The binder covers a loop-rich surface of a PemK-like protein, where many acidic side chains lie among a few arginines and hydrophobic residues.

Target sequence: MLISFLRKILGGPTEAPTRSGVSKKPAAPRPPAPQPRPPRHLPTRDRGRTIDYAPDLDGDADPGEIVWTWVPYEDDPSQGKDRPVLVVGRDGRTLLGLMLSSQSERDGQRNWLALGAGDWDRTQRPSWIRLDRVLEVDEDGIRREGAILDRDRFNRVAATLRSEYGWA

The starting antibody Fv: VH: QVQLVQSGAEVKKPGSSVKVSCKASGYSSSLRTSSWVRQAPGQGLEWIGGIDLVYGTTNYNAKFQGRVTITVDKSTTTAYMELSSLRSEDTAVYFCARSRGFGEGVLFVVWGQGTTVTVSS VL: DIQMTQSPSSLSASVGDRVTITCKASQSIRKRLAWYQQKPGKAPKFLIYANIPSKSGVPDRFSGSGSGTDFTLTISSLQPEDFATYFCQQAYDFPATFGQGTKLEIK

Computed backbone of the complex, before any changes:
């Protein structure tokens, strides 16, 4: 379990090692390869679109899949947290997602829907999904942990997006 | 739509090495791992190892640790698997696959056609 | 290592039959199980993961079920092109491990 957890992130050096102690002054390291744009929060009502359950294990992440990505805090975007995110749409290579939280104080809050536990959380904590803010997530910046939300729970989320947030 | 084409069949002597290539066409950011699986005649499937195409990190089945090297040449979109110190029991069809990694495991989504490696004296 | 055991090792059936193949893991793998189809002389073809079928040409007659240690692949009405060997594989922990295969033959 511990080794499996440490390997959840496809890890390895993303940049060349810096060698202090080389006899000549070392050249500045090359900049790392361009990183995906960080996710950004948008009002869910402003991104309304048709939503259908369509997980696609052969191709790119599609609605119904839960992925992991770093999510900036809205009140301090210089900080953030790794969170599971339900894919609910896409615009080319940009995913539209709703973030999940395991914090139980979310229960009963207007903008959050209880999802229960699932395969996206190794400790099987119950999760809540945030409905009022959608994330735009660069597909290259996600980790695909293999979790798929079942059709019934996805349909509850979709119905709420249609009835309360102007989705189709 | 990733398609994988592997190098041709090889006949090798015990103690030698083989290097199998796997050229990809098409693109998928979600299939970030190039993996290798083999199948001995009349037998099941055995995972050899894989490489993350973004970070270059390798993960090998302990059975092959020390004998296998998996590399990628991004300029030609070609992955390579080299197996050294060959034995007759290494006779198999070697498949490459484009895979999804899950931190703890791997899913083999797109497969190459296979490369037959025969080890005989 | 997680051992995967398939049953039966071979199976004879007629076109139109309902066929089930089982796969048992030596420990819980939750729903992280894949199914592959392999025809003679060909590479395996990805069919199903976590009981969700691939969108790439997997007919509706194929379905997966199970969680934990016990999993089933079902073909609801067997067709001539379905005669092949089927493998399960766990995607839960390294090393990736496969069941020994189930050869499905025409009766």
């Amino acid at each position: 379990m511990l080794i499996s957890f440490l390997r959840k992130i496809l890890g390895g050096p993303t940049e060349a090692p810096t060698r202090s102690g080389v006899s000549k002054k070392p050249a500045a390291p090359r900049p790392p390869a361009p990183q995906p744009r960080p996710p950004r929060h948008l009002p869910t009502r402003d991104r309304g679109r048709t939503i259908d359950y369509a997980p696609d294990l052969d191709g790119d992440a599609d609605p119904g899949e839960i992925v992991w990505t770093w999510v900036p805090y809205e009140d301090d975007p210089s900080q953030g947290k790794d969170r599971p995110v339900l894919v609910v749409g896409r615009d080319g290579r940009t995913l539209l997602g709703l973030m999940l939280s395991s914090q139980s104080e979310r229960d009963g809050q207007r903008n959050w829907l209880a999802l229960g536990a699932g395969d996206w959380d190794r400790t099987q904590r119950p999760s809540w999904i945030r409905l009022d803010r959608v994330l735009e997530v660069d597909e290259d910046g996600i980790r695909r942990e293999g979790a798929i939300l079942d059709r019934d729970r996805f349909n509850r989320v979709a119905a709420t997006l249609r009835s309360e947030y102007g989705w189709a | 739509q990733v398609q994988l084409v592997q190098s041709g069949a090889e006949v090798k002597k015990p103690g030698s090495s083989v290097k199998v290539s796997c050229k990809a066409s098409g693109y998928s950011s979600s299939l970030r791992t190039s993996s290798w699986v083999r199948q001995a005649p009349g037998q099941g499937l055995e995972w050899i190892g894989g490489i993350d195409l973004v970070y270059g990190t390798t993960n090998y089945n302990a059975k092959f640790q020390g004998r296998v090297t998996i590399t990628v040449d991004k300029s030609t979109t070609t992955a390579y698997m080299e197996l050294s110190s060959l034995r007759s029991e290494d006779t198999a069809v070697y498949f490459c696959a484009r895979s999804r990694g899950f931190g703890e495991g791997v899913l083999f989504v797109v497969w190459g056609q296979g490369t037959t490696v025969t080890v005989s004296s | 290592d997680i051992q995967m055991t398939q049953s039966p090792s071979s199976l004879s059936a007629s076109v139109g039959d309902r066929v089930t193949i089982t796969c048992k893991a030596s420990q819980s793998i939750r729903k992280r199980l894949a199914w592959y189809q392999q025809k003679p002389g060909k590479a395996p073809k990805f069919l199903i993961y976590a009981n969700i079928p691939s969108k790439s040409g997997v007919p509706d007659r194929f379905s997966g079920s199970g969680s934990g240690t016990d999993f089933t692949l079902t073909i609801s009405s067997l067709q001539p092109e379905d005669f092949a060997t089927y493998f399960c594989q766990q995607a839960y922990d390294f090393p990736a491990t496969f069941g020994q295969g189930t050869k499905l033959e025409i009766k």

Numbering runs sequentially along each chain, and binder residues always carry VH or VL. All structures and binding effects are computed, and none has been tested experimentally.

Does the mutant with Y to F at VH position 27, R to D at VL position 30 and Y to K at VL position 49 retain less affinity than the starting design? Yes, it is predicted to retain far less. VL R30 originally forms a salt bridge with target D119, and VL Y49 rests against target L57. The mutant cannot be placed reliably, but an acid facing an acid and a charge beside a leucine are plausible liabilities.

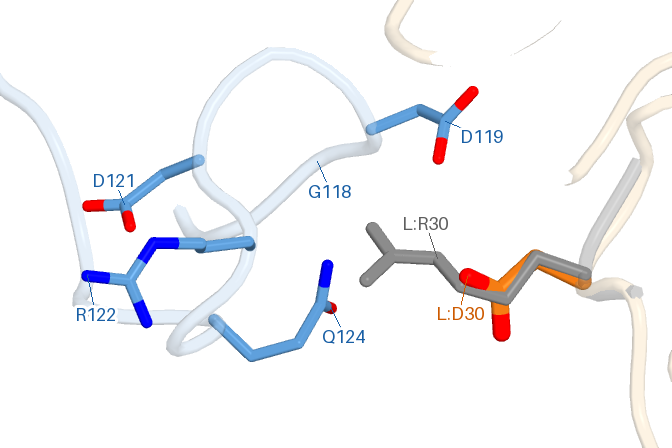
R to D at VL position 30 is overlaid on the earlier pose near target D119 and Q124, with the old side chain gray, the new orange and target residues blue. The close-ups each come from a single predicted structure, whose polar contacts are dashed; only those that persist from model to model count as bonds in the text.

Tighter or looser binding after Y to W at position 55, G to Q at 103 and E to H at 104, all in VH? Looser, by prediction. VH G103 and E104 only graze target E145 and other residues, while VH Y55 has no steady partner. Without a dependable new pose, the cause is unclear.

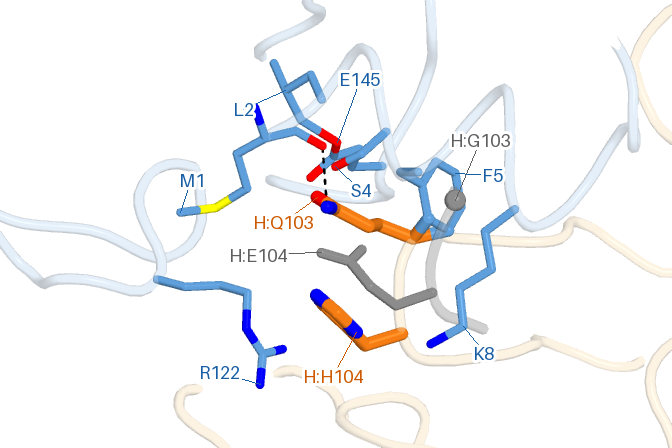
G to Q at VH position 103 and E to H at 104 appear with target K8, R122 and E145.

If we change I to V at VL position 52, do we lose affinity? Yes, predicted affinity falls. VL I52 lies against target L57 and I148. The mutant's placement is uncertain, but the shorter valine probably covers this hydrophobic patch less well.

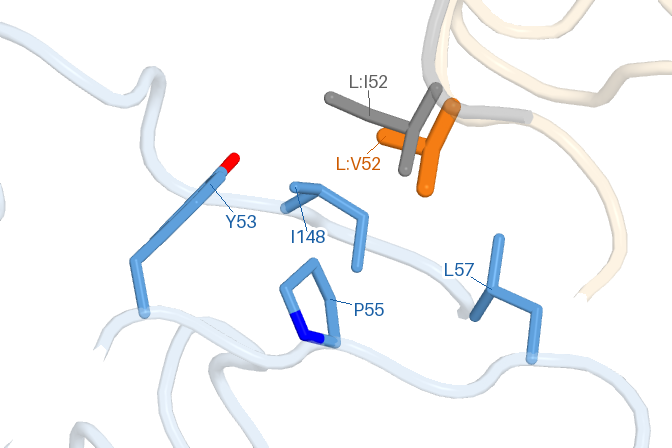
I to V at VL position 52 appears with target L57 and I148.

What happens to binding with T to K at VH position 57, R to E at VH position 100 and Y to L at VL position 49? It is predicted to deteriorate sharply. VH T57 has no steady contact, VL Y49 meets target L57, and VH R100 bonds to that leucine's backbone and pairs with target E65. No reliable pose emerges. Charge reversal beside target E65 is a likely cause, though it is not isolated.

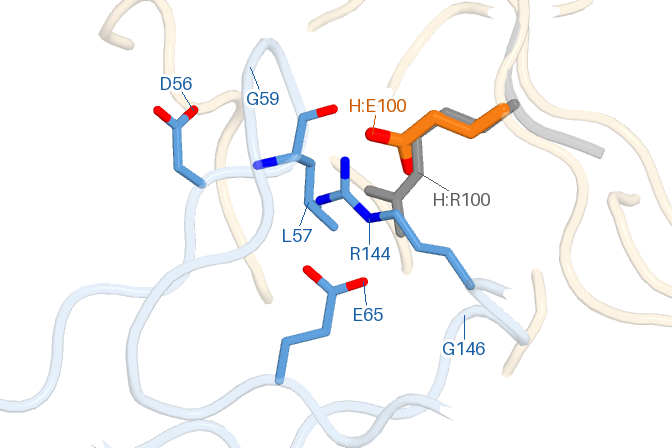
R to E at VH position 100 is overlaid on the earlier pose near target L57, E65 and R144.

Does R to L at VL position 30 retain, exceed or fall short of the binding of the running best, still the starting design? It far exceeds it in the model and is carried forward. Leucine gives up the salt bridge but still lies against target D119 and Q124. The binder shifts, and VL Y49 gains a hydrogen bond to the backbone of target G146. Compact, uncharged packing apparently suits this spot better than an ion pair.

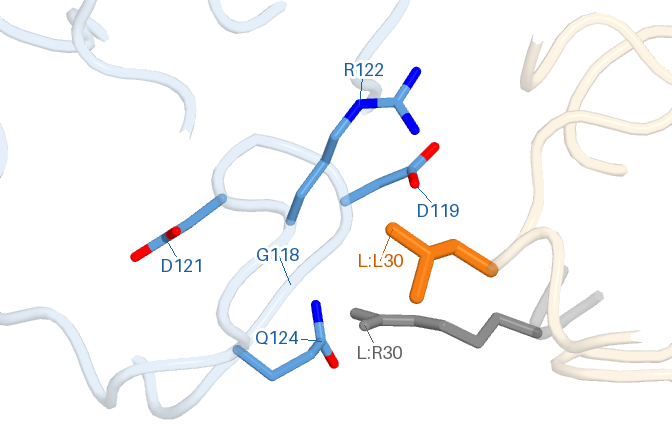
R to L at VL position 30 appears with target D119 and Q124.

Are K to S at position 31, R to K at 32 and I to Y at 52, all in VL, favourable or unfavourable together? Favourable, by prediction, and this mutant becomes the running best. Where lysine merely leaned on target D119, VL S31 hydrogen-bonds to it through backbone and side chain. VL K32 keeps a bond to the target D119 backbone, adds one to that of target E145, and avoids the arginine's close approach to target R122. VL Y52 stays against target I148 and trades contact with target L57 for a hydrogen bond to target Y53. Any of these may contribute.

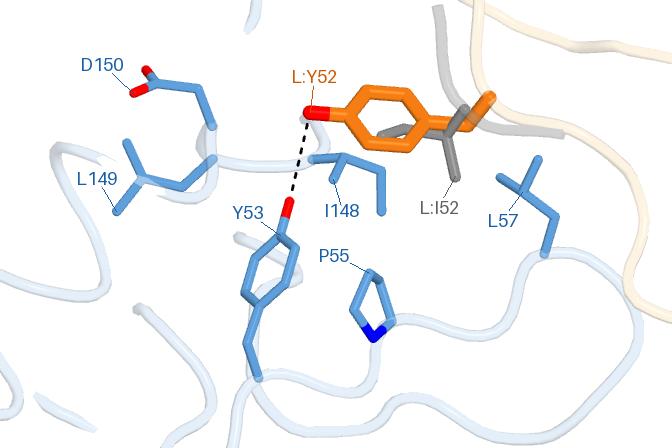
I to Y at VL position 52 appears with target Y53, L57 and I148.

Does the mutant with Y to F at VH position 55, G to D at VH position 56 and S to K at VL position 31 retain less affinity than the running best? Yes, it is expected to retain less. Neither VH position engages the target much, before or after. VL K31 keeps the backbone bond to target D119 but loses the side-chain bond, which may explain the decline.

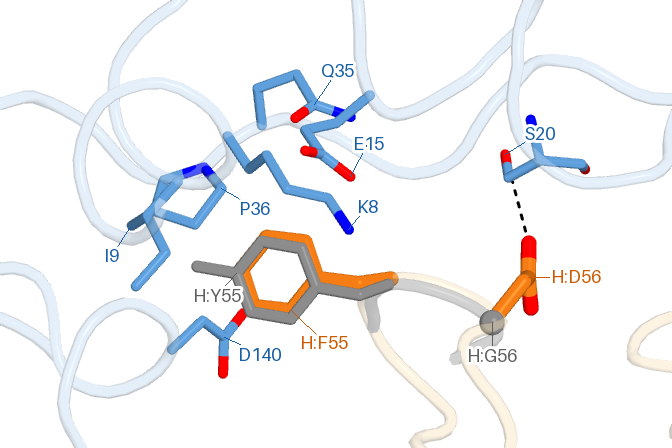
Y to F at VH position 55 and G to D at 56 appear with target K8 and D140, the old binder overlaid on the new pose.

Tighter or looser after S to D at VH position 29, S to A at VH position 30 and Y to L at VL position 49? Much looser, in the model. VH D29 turns a glancing contact with target D140 into a meeting of like charges, and VH A30 loses serine's bond to the target G59 backbone. VL L49 still meets target L57, but the binder shifts and VH R100 loses its salt bridge to target E65. The blame cannot be apportioned.

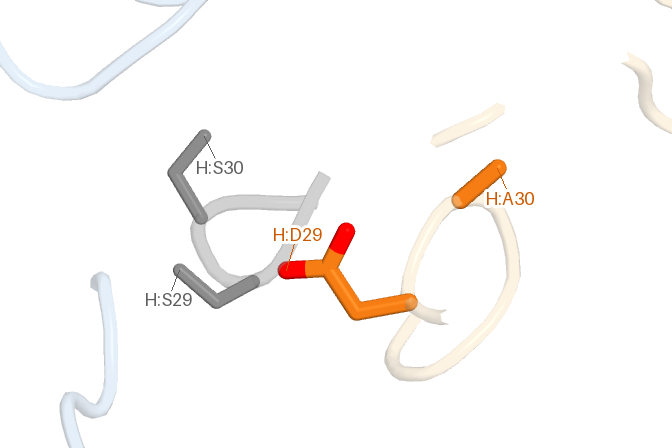
S to D at VH position 29 and S to A at 30 appear with the old binder overlaid on the new pose and no target residue near enough to draw.

If we change S to Y at VH position 28, R to K at VH position 32 and P to G at VL position 53, do we lose affinity? Yes, computed affinity falls. VH position 28 stays unengaged, while VH K32 bonds to the target backbone at E139 instead of D140 and I142. VL S54 and K55 lose hydrogen bonds to target D58 and P55 respectively, perhaps because glycine loosens their loop.

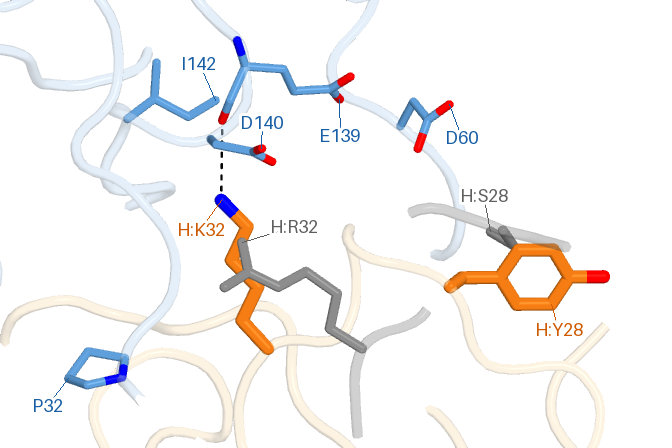
S to Y at VH position 28 and R to K at 32 appear with target E139, D140 and I142.

What happens to binding with E to I at VH position 104, G to S at VH position 105 and S to K at VL position 31? It is expected to deteriorate. VH S105 gains contact with target E145, but VH I104 forfeits a salt bridge to target R122, and VL K31 loses the hydrogen bonds to target D119. Those polar losses probably outweigh the gain.

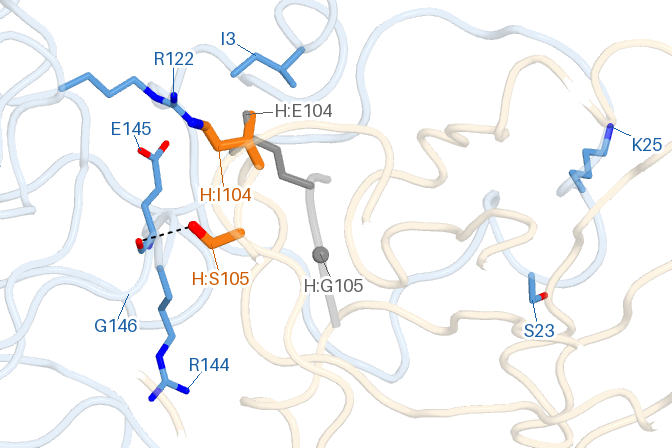
E to I at VH position 104 and G to S at 105 appear with target R122 and E145.

Does F to M at VH position 108 retain, exceed or fall short of the binding of the running best? It roughly retains it, by prediction. Neither side chain steadily touches the target, and the substitution is not kept.

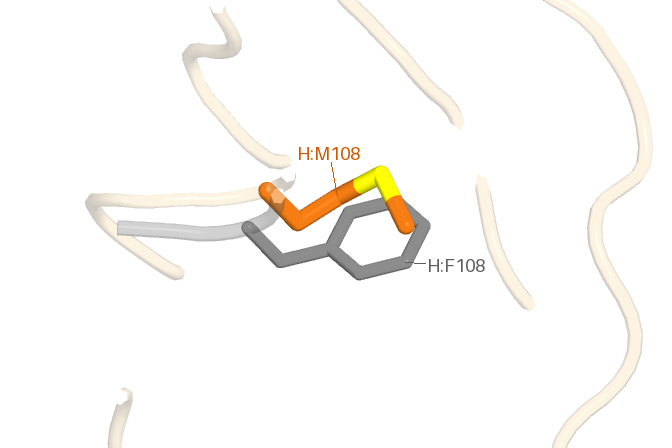
F to M at VH position 108 appears with no target residue near enough to draw.

Are S to T at VH position 28, F to E at VL position 94 and A to L at VL position 96 favourable or unfavourable? Favourable in the model, and all join the running best. Direct contacts do not explain this, since the old residues have no steady partners and only VL E94 brushes the target, at S4. The effect may be indirect: the binder shifts, settling VH S30 against target G59 and VH E104 against target E145, while VL Y52 loses its bond to target Y53.

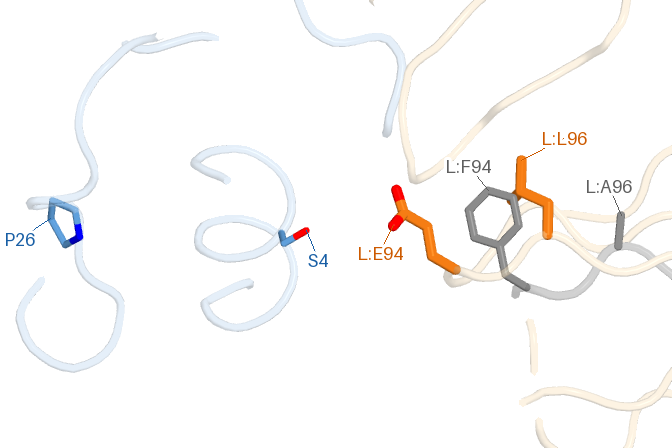
F to E at VL position 94 and A to L at 96 appear with target S4 and P26.

Does the mutant with R to K at VH position 32, G to D at VH position 56 and K to Y at VL position 32 retain less affinity than the running best? Yes, modelled affinity is lower. VH K32 still bonds to the target D140 backbone, and VH D56 finds no partner. VL Y32 gains contact with target G146 but loses lysine's bond to the target E145 backbone, while VL S31 loses its backbone bond to target D119. The bulky ring may disturb this network.

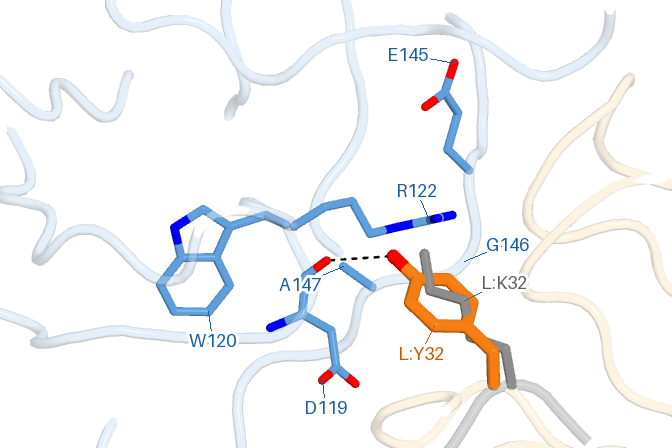
K to Y at VL position 32 appears with target D119, E145 and G146.

Tighter or looser after Y to W at VH position 27? Neither, really, according to the prediction. Tyrosine only skims target R93 and tryptophan makes no lasting contact, so there seems little to lose. The running best stands.

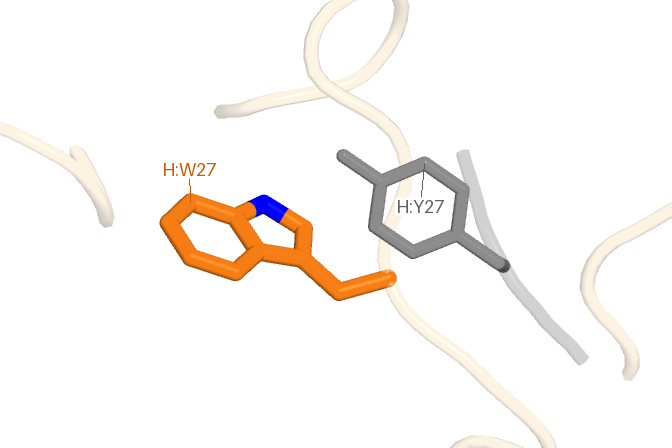
Y to W at VH position 27 appears with the old binder overlaid on the new pose and no target residue near enough to draw.

The best design overall carries VH T28 with VL L30, S31, K32, Y52, E94 and L96, and is predicted to bind far better than the start.

Its sequence: VH: QVQLVQSGAEVKKPGSSVKVSCKASGYTSSLRTSSWVRQAPGQGLEWIGGIDLVYGTTNYNAKFQGRVTITVDKSTTTAYMELSSLRSEDTAVYFCARSRGFGEGVLFVVWGQGTTVTVSS VL: DIQMTQSPSSLSASVGDRVTITCKASQSILSKLAWYQQKPGKAPKFLIYANYPSKSGVPDRFSGSGSGTDFTLTISSLQPEDFATYFCQQAYDEPLTFGQGTKLEIK

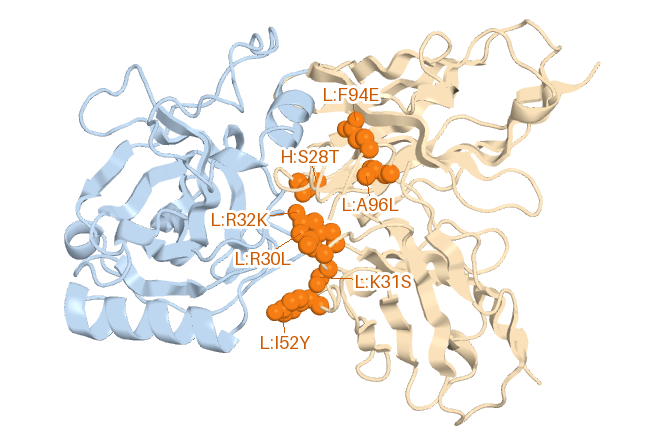
The whole final complex shows the target in pale blue, the binder in pale orange and the substituted side chains as orange spheres.

Around target D119, the predictions favour leucine at VL position 30, the only gain traced to a single substitution, beside a small hydrogen-bonding VL S31 and a lysine at VL position 32. Over target L57 and I148, they favour large hydrophobic or aromatic side chains, supplied by VL F46, Y49 and Y52, with the hydroxyls of VL S54 and S56 serving nearby target D58. VH R100 and E104 provide opposite charges for target E65 and R122, while VH S30 and R32 meet the target loops at G59 and D140.

The predictions disfavour shrinking VL position 52 to valine. Less certainly, because these substitutions come in combinations, they also disfavour acids at VL position 30 and VH positions 29 and 100, lysine at VL position 31, and replacing VL Y49, VH R32 or VH E104.